# Substitutions in a minibinder against ribosomal protein uL18

The surface covered by the binder was one face of a β-sheet in large ribosomal subunit protein uL18, together with its flanking loops and the edge of a helix. The binder was a helical protein of 89 residues. All structures and outcomes below were computed, not measured, and remain unverified predictions.

Target: MITKVDRNAVRKKRHARIRKKIFGTTERPRLSVFRSNKHIYAQIIDDTKSATIVSASTLDKEFGLDSTNNIEAAKKVGELVAKRALEKGIKQVVFDRGGYLYHGRVKALADAAREAGLEF

Starting binder: SERERLERRKRYLIRRIKELIRELKELIRKAESEEDERNARRYRNMLRFMYLALKYVRSKDYEELKKKVRLIEEAVEEAEEFIRRARSQ

Computed backbone of the complex, before any changes:
């Protein structure tokens, strides 16, 4: 008997744990965050349809701030995506931090979305 | 002229973003075939960001594009670095 763990079994087990990730439905879609060094971008996604319902980013015309890579920018994006979601009747989402740590700009975005009325 | 220079930047950015979209789609396909869902998800997020950048660079509003063009160029540079790192792994 081989005492060493099968590399294929380890890979498959790791993939299975990753697949137990957040899933957004039509009734409670997924609030997904993408962050780069210079930009932040949020989407509300219906995973049953593979469709973006609303989005907001530092590239938006309505964003309106001069700076794009700080806490204030993240808050504005969170506020915008939440406002747009509420206009479509979406109040409850599942938050997906996208593999980022829950602090800094990611936390600021989430906090602003909650303050604007989204529940998660 | 300033307008002609902006139009050249716009045309370059459109072409470059389309190239990056194709490269990201290749990375996504590879990650999916390897059942590497973590990376497939990261690449899909960057792909969506590139589609958004493409939308804004195509703006017919000269003054809006003028204000945003640098930010779009930076997004392209970040996507290039992102892809370079993804391929070196």
């Amino acid at each position: 008997m081989i005492t060493k763990v099968d590399r294929n079994a380890v890979r498959k087990k790791r993939h299975a744990r990753i697949r137990k990730k957040i899933f957004g439905t039509t009734e409670r879609p997924r609030l997904s965050v993408f962050r780069s060094n210079k930009h932040i971008y949020a989407q509300i996604i219906d995973d049953t349809k593979s469709a973006t319902i609303v989005s907001a980013s530092t590239l938006d015309k309505e964003f309106g701030l001069d700076s794009t890579n700080n806490i204030e920018a993240a808050k504005k994006v969170g506020e915008l995506v939440a406002k747009r979601a509420l206009e479509k009747g979406i109040k409850q989402v599942v938050f997906d931090r996208g593999g980022y740590l829950y602090h800094g700009r990611v936390k600021a975005l989430a906090d602003a979305a909650r303050e604007a009325g989204l529940e998660f | 002229s300033e307008r002609e220079r902006l139009e050249r930047r716009k045309r370059y950015l459109i072409r470059r973003i389309k190239e990056l979209i194709r490269e990201l789609k290749e990375l996504i396909r590879k990650a999916e075939s390897e059942e590497d869902e973590r990376n497939a998800r990261r690449y899909r997020n960057m792909l969506r960001f590139m589609y958004l950048a493409l939308k804004y660079v195509r703006s017919k509003d000269y003054e809006e594009l003028k204000k945003k063009v640098r930010l779009i160029e930076e997004a392209v540079e970040e996507a290039e670095e992102f892809i370079r790192r993804a391929r070196s792994q």

The starting binder had no reliably modelled placement on the target. A script chose the substitutions, all in the binder, and each mutant was compared with the parent, the best design up to that point.

## 1. R38→E and E78→D

With R38→E in helix 2 and E78→D in helix 3, predicted affinity rose, and both were carried forward. The binder now settled into a defined position, with D78 packing against and hydrogen-bonding to target loop residue S36. Binder E38 made no lasting contact. The shorter acid was therefore the likelier contributor, although the pair was not separated.

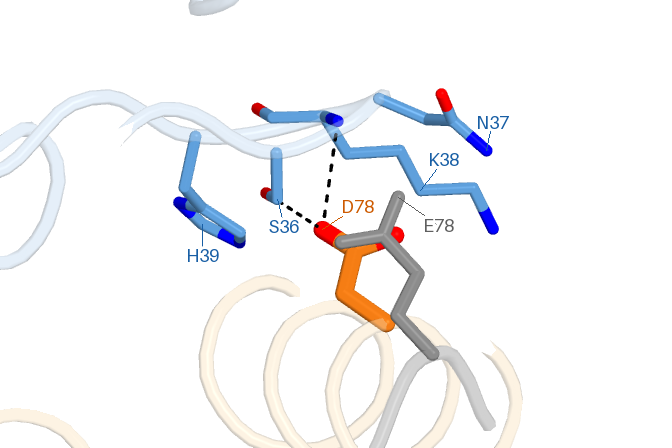
Binder E78→D near target S36, N37, K38 and H39, with the old side chain gray, the new one orange and target residues blue. The close-ups each come from a single predicted structure, whose polar contacts are dashed; the text counts only contacts that most of the models share.

## 2. E74→R and D78→N

Combining E74→R and D78→N in helix 3 was predicted to impair binding severely. In the parent, E74 lay against target K38 and D78 hydrogen-bonded to target S36; the mutant could not be placed reliably. Removing negative charge and adding an arginine beside a lysine-bearing loop probably made the surfaces less compatible.

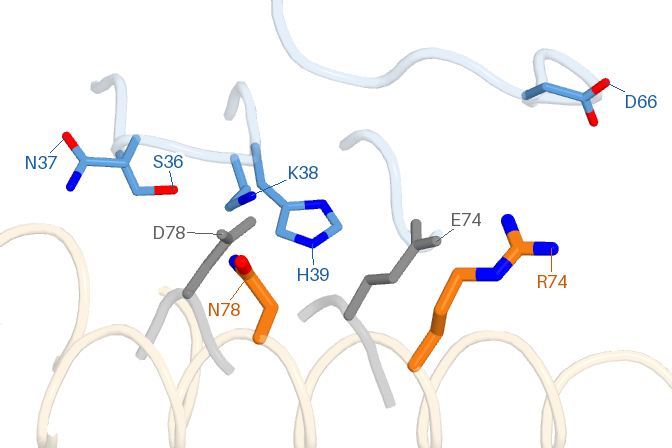
Binder E74→R and D78→N with target S36, N37, K38, H39 and D66.

## 3. R41→L

R41→L in helix 2 left the ranking essentially unchanged, and the parent was kept. The arginine had formed a salt bridge with target D96 while lying near the like-charged target R30. Leucine only grazed those residues and target I22, so an attraction and a repulsion may have been lost together.

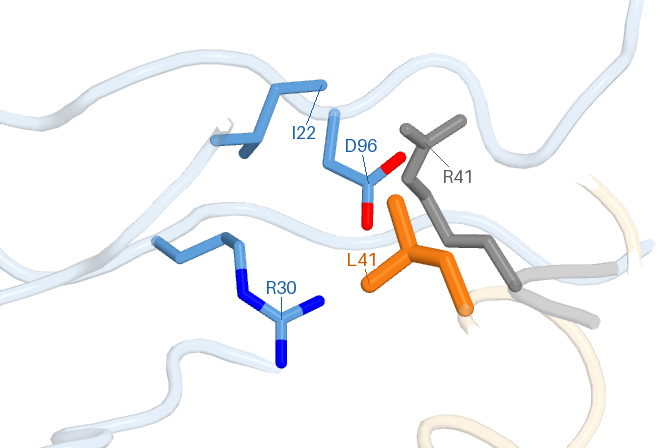
Binder R41→L with target I22, R30 and D96.

## 4. F49→N

The helix 2 mutant F49→N was predicted to bind more weakly. The phenylalanine had rested on target F34, Y41 and L59, and with asparagine no dependable arrangement emerged. A polar amide was probably a poor partner for this largely hydrophobic patch.

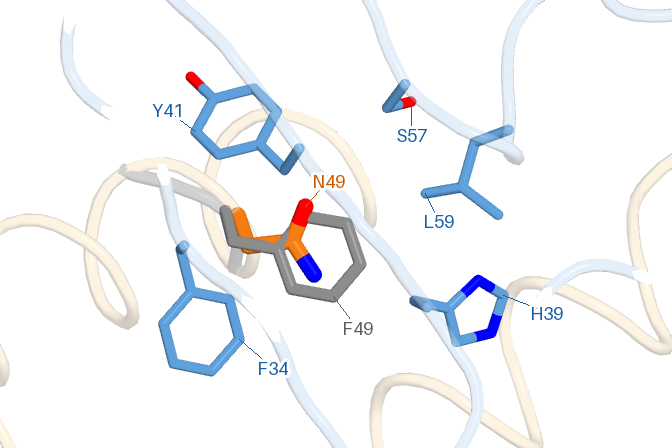
Binder F49→N, overlaid on the parent's pose, with target F34, H39, Y41, S57 and L59.

## 5. F49→A

With F49→A, predicted affinity rose sharply, and the mutant became the parent. Alanine retained only the contact with target Y41, but the binder shifted: its N45 now packed on target F34, its L52 on target L59 and its D78 on target N37. Binder N45 lost a hydrogen bond to target S32, and binder R41 moved away from target R30.

The large ring had apparently kept the helices from seating well. Since asparagine had not helped, the position seemed to need a side chain both small and nonpolar.

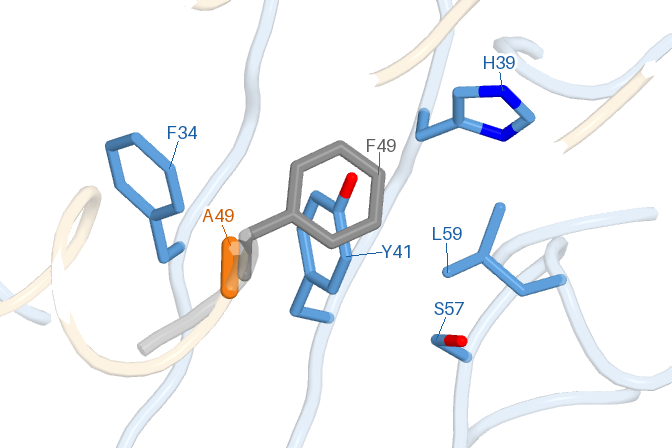
Binder F49→A with target F34, H39, Y41, S57 and L59.

## 6. L71→N

L71→N in helix 3 ranked higher and was retained. Like leucine, asparagine packed on target H39 and L59 and kept a main-chain hydrogen bond to that histidine. It also hydrogen-bonded to the backbone of target T58 and L59, suggesting that an amide could satisfy polar loop atoms that a hydrocarbon could not.

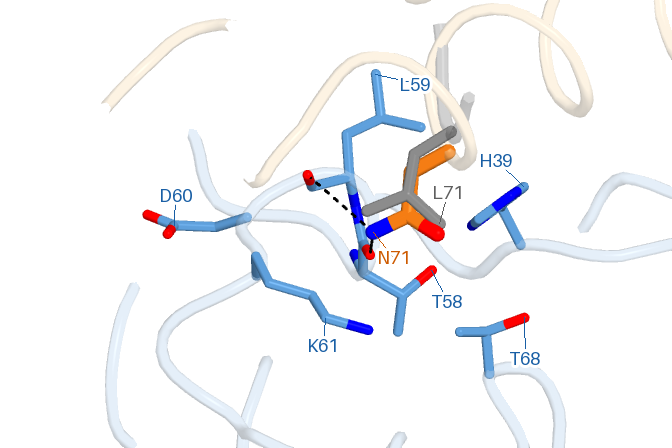
Binder L71→N with target H39, T58, L59, D60, K61 and T68.

## 7. N45→G and A49→F

The mutant carrying N45→G and A49→F in helix 2 was predicted to bind far more weakly. Glycine gave up most of the packing on target F34, whereas the restored phenylalanine touched target F34, H39, Y41 and L59. Among other rearrangements, binder N71 lost its hydrogen bond to target T58. Renewed crowding at position 49 would agree with mutant 5, but glycine could also have destabilized the helix.

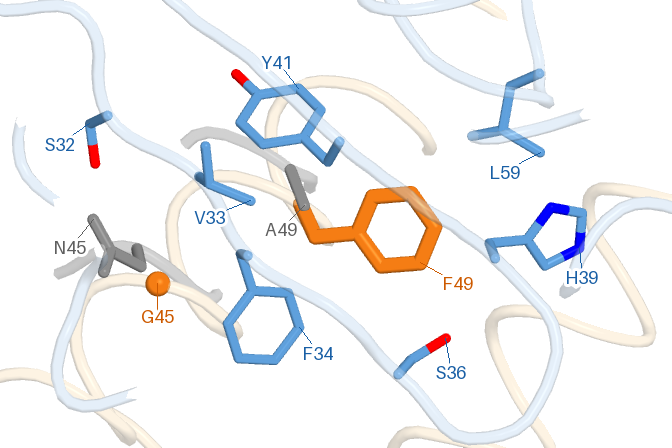
Binder N45→G and A49→F with target S32, V33, F34, S36, H39, Y41 and L59.

## 8. D78→F

After D78→F, predicted affinity fell steeply. The aspartate had nestled against target S36, N37 and K38, hydrogen-bonding to the serine and to the lysine's backbone. The mutant had no well-defined docking position, probably because a bulky ring could neither fit this loop nor accept its hydrogen bonds.

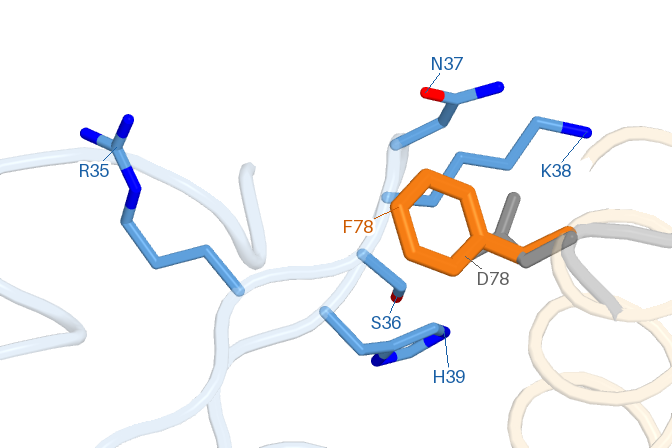
Binder D78→F, overlaid on the parent's pose, with target R35, S36, N37, K38 and H39.

## 9. Y56→F

Y56→F in helix 2 ranked level with the parent and was not adopted. Both rings packed on target L59, and phenylalanine also touched target D60, while binder N71 lost its hydrogen bond to the backbone of target L59. The hydroxyl appeared dispensable in this parent.

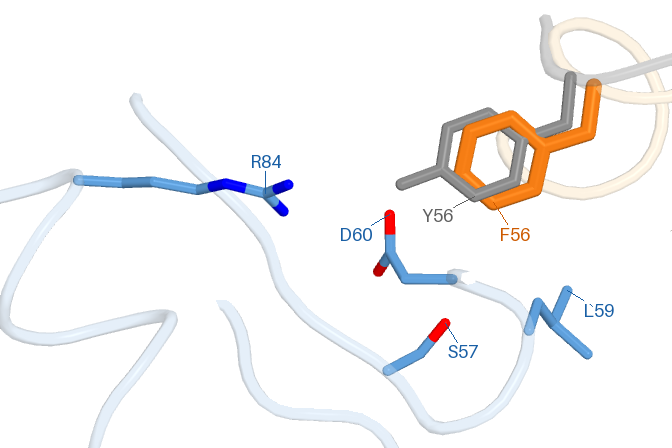
Binder Y56→F with target S57, L59, D60 and R84.

## 10. R48→F and E74→D

Together, R48→F in helix 2 and E74→D in helix 3 were predicted to improve binding, and both were kept. The arginine had packed on target Q43 and I45, close to the positive charge of target R30. Phenylalanine removed that repulsion and lay across target Q43, T52 and S55. At position 74, a hydrogen bond to target H39 gave way to a salt bridge with target K38.

Elsewhere, binder R41 gained a hydrogen bond to the backbone of target I22, and binder K68 to that of target D60 and F63. Binder N71 lost its bonds to target T58 and L59. Either substitution could have driven the gain.

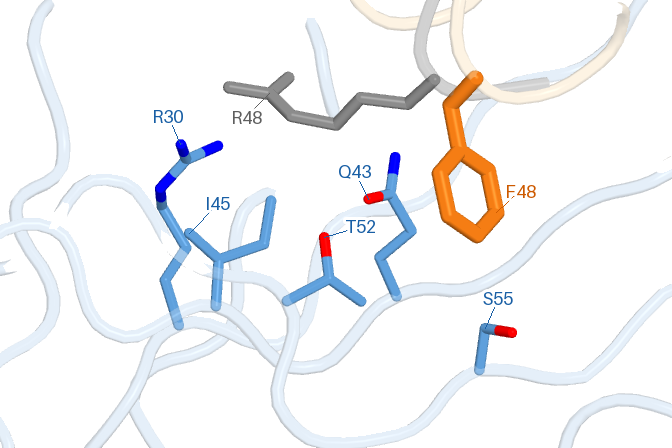
Binder R48→F with target R30, Q43, I45, T52 and S55.

## 11. A49→V and F82→N

Pairing A49→V in helix 2 with F82→N in helix 3 gave a mutant that ranked much lower. Valine touched target F34 as well as Y41, but binder residues 82 and 46 both lost their packing on that phenylalanine, and binder F48 left target T52. The branched valine may have propped the helix away, the missing ring may have uncovered the hydrophobic patch, or both.

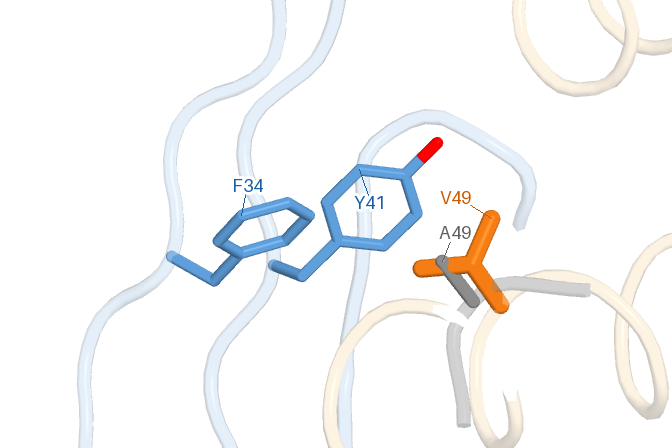
Binder A49→V with target F34 and Y41.

## 12. E77→Y

Predicted affinity held steady with E77→Y in helix 3, so the parent stood. Tyrosine found no consistent partner, and the salt bridges from binder positions 77 and 74 to target K38 both disappeared. Binder D78 gained a hydrogen bond to the backbone of target N37. Either this compensated, or the salt bridges contributed little.

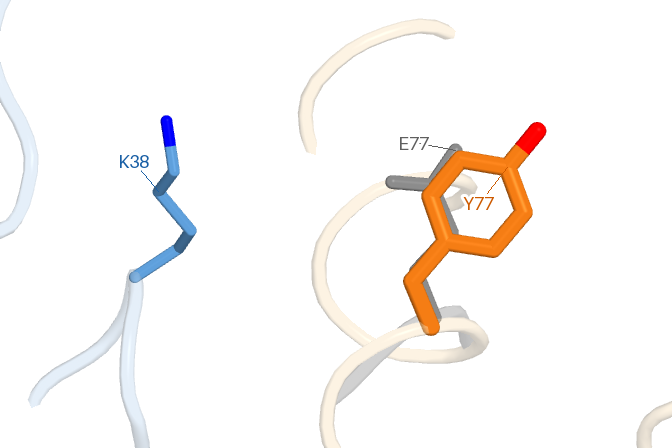
Binder E77→Y with target K38.

## 13. E38→R

The reversion E38→R made no appreciable difference to predicted binding and was not kept. Glutamate had only brushed target R17, and arginine made no persistent contact. This tolerance of charge reversal pointed to D78 as the likely source of the gain in mutant 1.

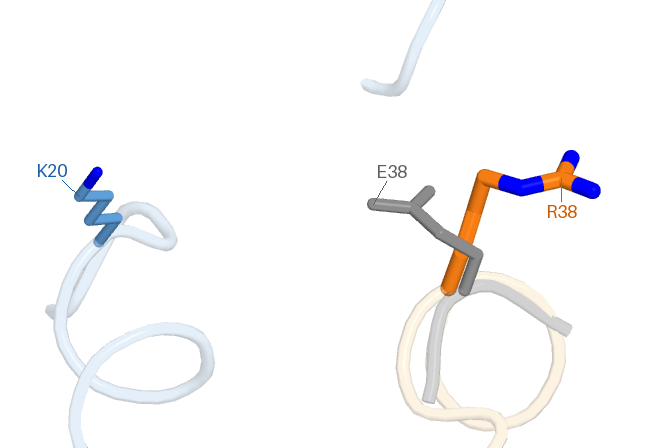
Binder E38→R with target K20.

## 14. N45→E and D74→P

With N45→E and D74→P, the binder was predicted to bind more weakly. Glutamate still packed on target F34 and exchanged a hydrogen bond to target Q43 for one to target S32, but brought its charge near target D96. Proline touched target K38 without a salt bridge, and binder E64 and K68 lost their hold on the target loop spanning D60 to F63. Charge repulsion and distortion of helix 3 by proline were both plausible causes.

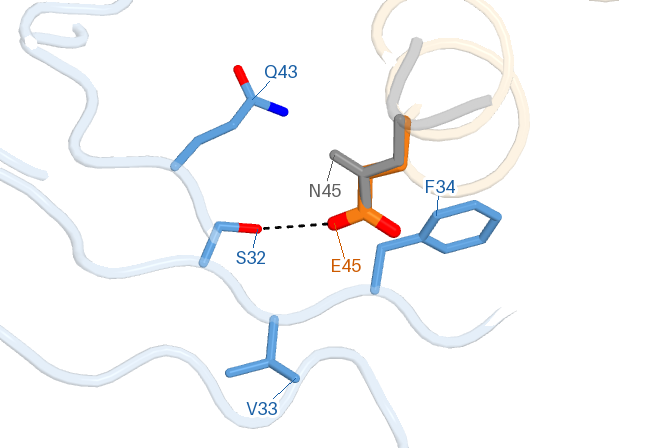
Binder N45→E with target S32, V33, F34 and Q43.

## 15. Y56→E and D78→E

Y56→E combined with D78→E caused a large fall in predicted affinity. In this parent, Y56 packed on target L59 and D60 and hydrogen-bonded to the latter, while D78 gripped the target loop from S36 to K38. The mutant could not be positioned with confidence. Glutamate may have been repelled by target D60 at the first site, or been too long for the second.

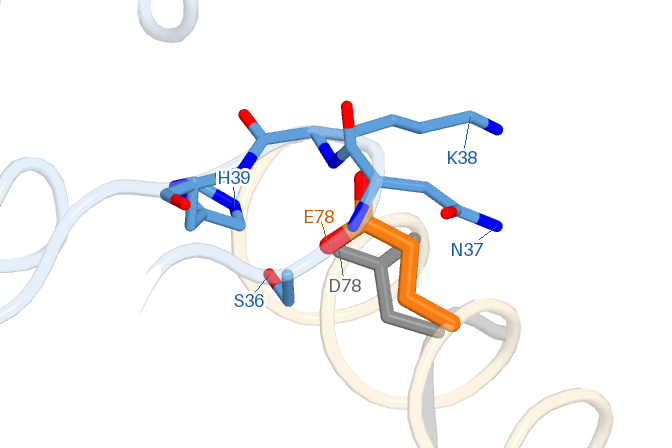
Binder D78→E, overlaid on the parent's pose, with target S36, N37, K38 and H39.

## 16. E37→R

E37→R in helix 2 ranked about the same as the parent, which was retained. Packing on target K21 was lost and arginine found no stable replacement, while binder E64 gained a salt bridge with target K61. Position 37 appeared to be peripheral.

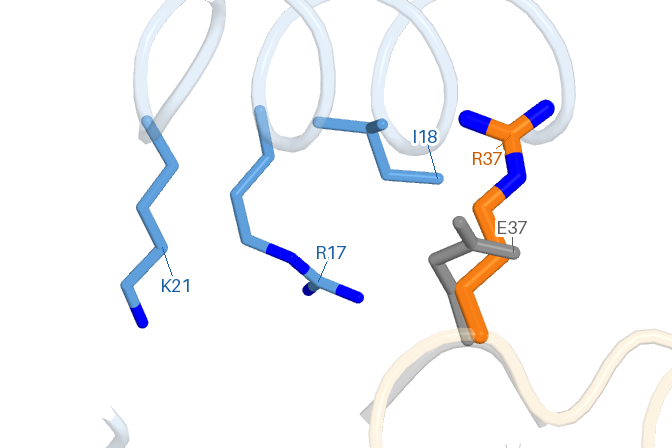
Binder E37→R with target R17, I18 and K21.

## 17. L52→Q

L52→Q in helix 2 was predicted neither to improve nor to impair binding, and was set aside. Leucine had packed on target Y41, whereas glutamine only skimmed target S55 and L59. Binder F48 also lost contact with target T52, and binder K68 its bond to target F63. The contacts did not explain why these losses were tolerated.

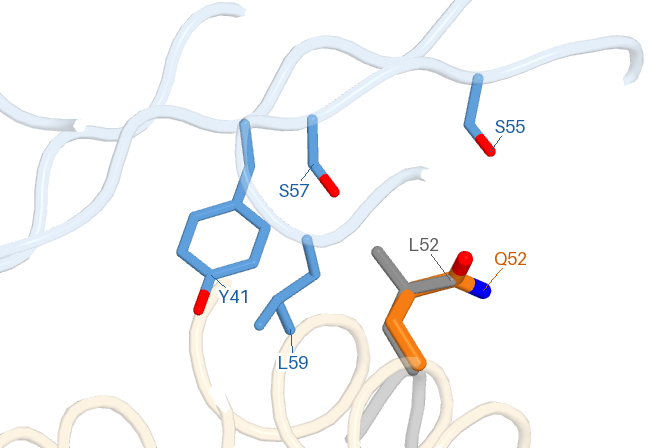
Binder L52→Q with target Y41, S55, S57 and L59.

## 18. Y56→E and E64→I

The mutant with Y56→E and, in helix 3, E64→I ranked far lower. The parent's Y56 had covered target L59 and D60, and its E64 had lain against target K61; no reliable complex was obtained without them. The similar result for mutant 15 cast suspicion on an acid facing target D60, although Y56→E was never tested alone.

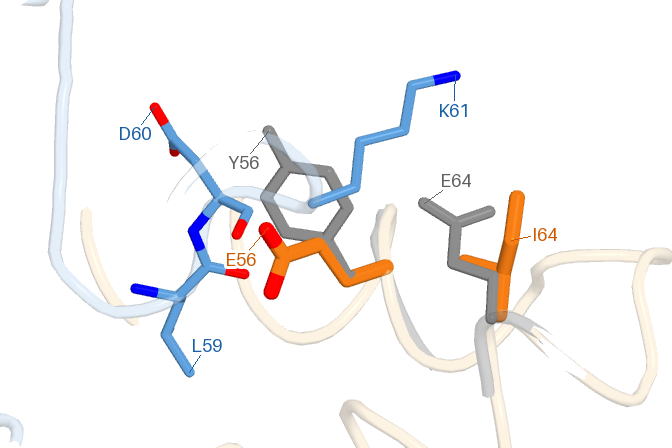
Binder Y56→E and E64→I, overlaid on the parent's pose, with target L59, D60 and K61.

## 19. L52→S and D78→N

L52→S together with D78→N was predicted to impair binding greatly. Serine left target Y41 and scarcely reached target L59. Asparagine packed on and hydrogen-bonded to target N37 but abandoned target S36 and K38, and binder E77 lost its salt bridge to that lysine. Because position 52 had tolerated glutamine, the lost carboxylate was the likelier cause, though the smaller serine could have contributed.

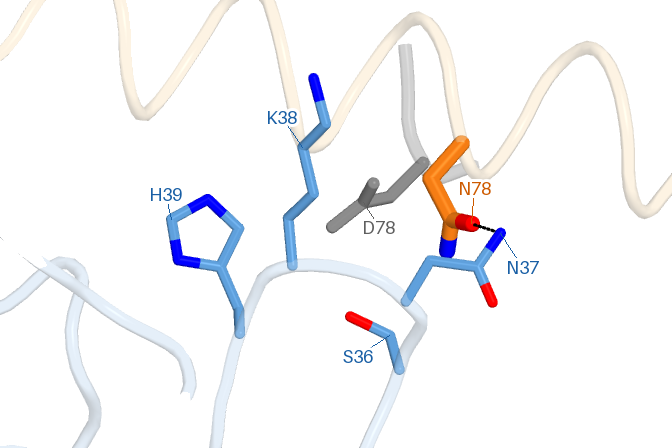
Binder D78→N with target S36, N37, K38 and H39.

## The final design and the target's preferences

The best design was mutant 10, which carried R38→E, R48→F, F49→A, L71→N, E74→D and E78→D. It ranked far higher than the starting binder, and its interface was predicted with confidence.

Final binder: SERERLERRKRYLIRRIKELIRELKELIRKAESEEDEENARRYRNMLFAMYLALKYVRSKDYEELKKKVRNIEDAVEDAEEFIRRARSQ

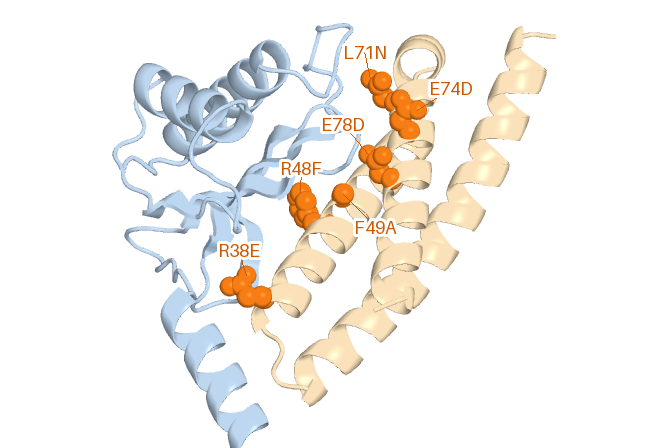
The final complex, with the target pale blue, the binder pale orange and side chains that differ from the start as orange spheres.

The predictions favored a short acid at binder position 78, hydrogen-bonded into the target loop from S36 to K38. Every mutant that replaced this aspartate ranked far lower, although only phenylalanine was tested alone. Over the hydrophobic patch around target F34 and Y41, they favored a small nonpolar residue at binder position 49. That alanine appeared to let the binder seat well, with its N45, M46 and F82 on target F34.

Around these sites, the preferred binder had asparagine at 71 beside target H39, and an aromatic ring at 56 against target L59 and D60. Phenylalanine at 48 over target Q43, T52 and S55 and aspartate at 74 facing target K38 were favored as a pair. Binder positions 37, 38, 41, 52 and 77 each tolerated a substantially different side chain.

The predictions argued against bulk or a polar amide at 49, and against losing the aspartate at 78. Less certainly, since the evidence came from paired substitutions, they disfavored like charges opposite target R30, K38, D60 or D96, and glycine or proline within the contacting helices.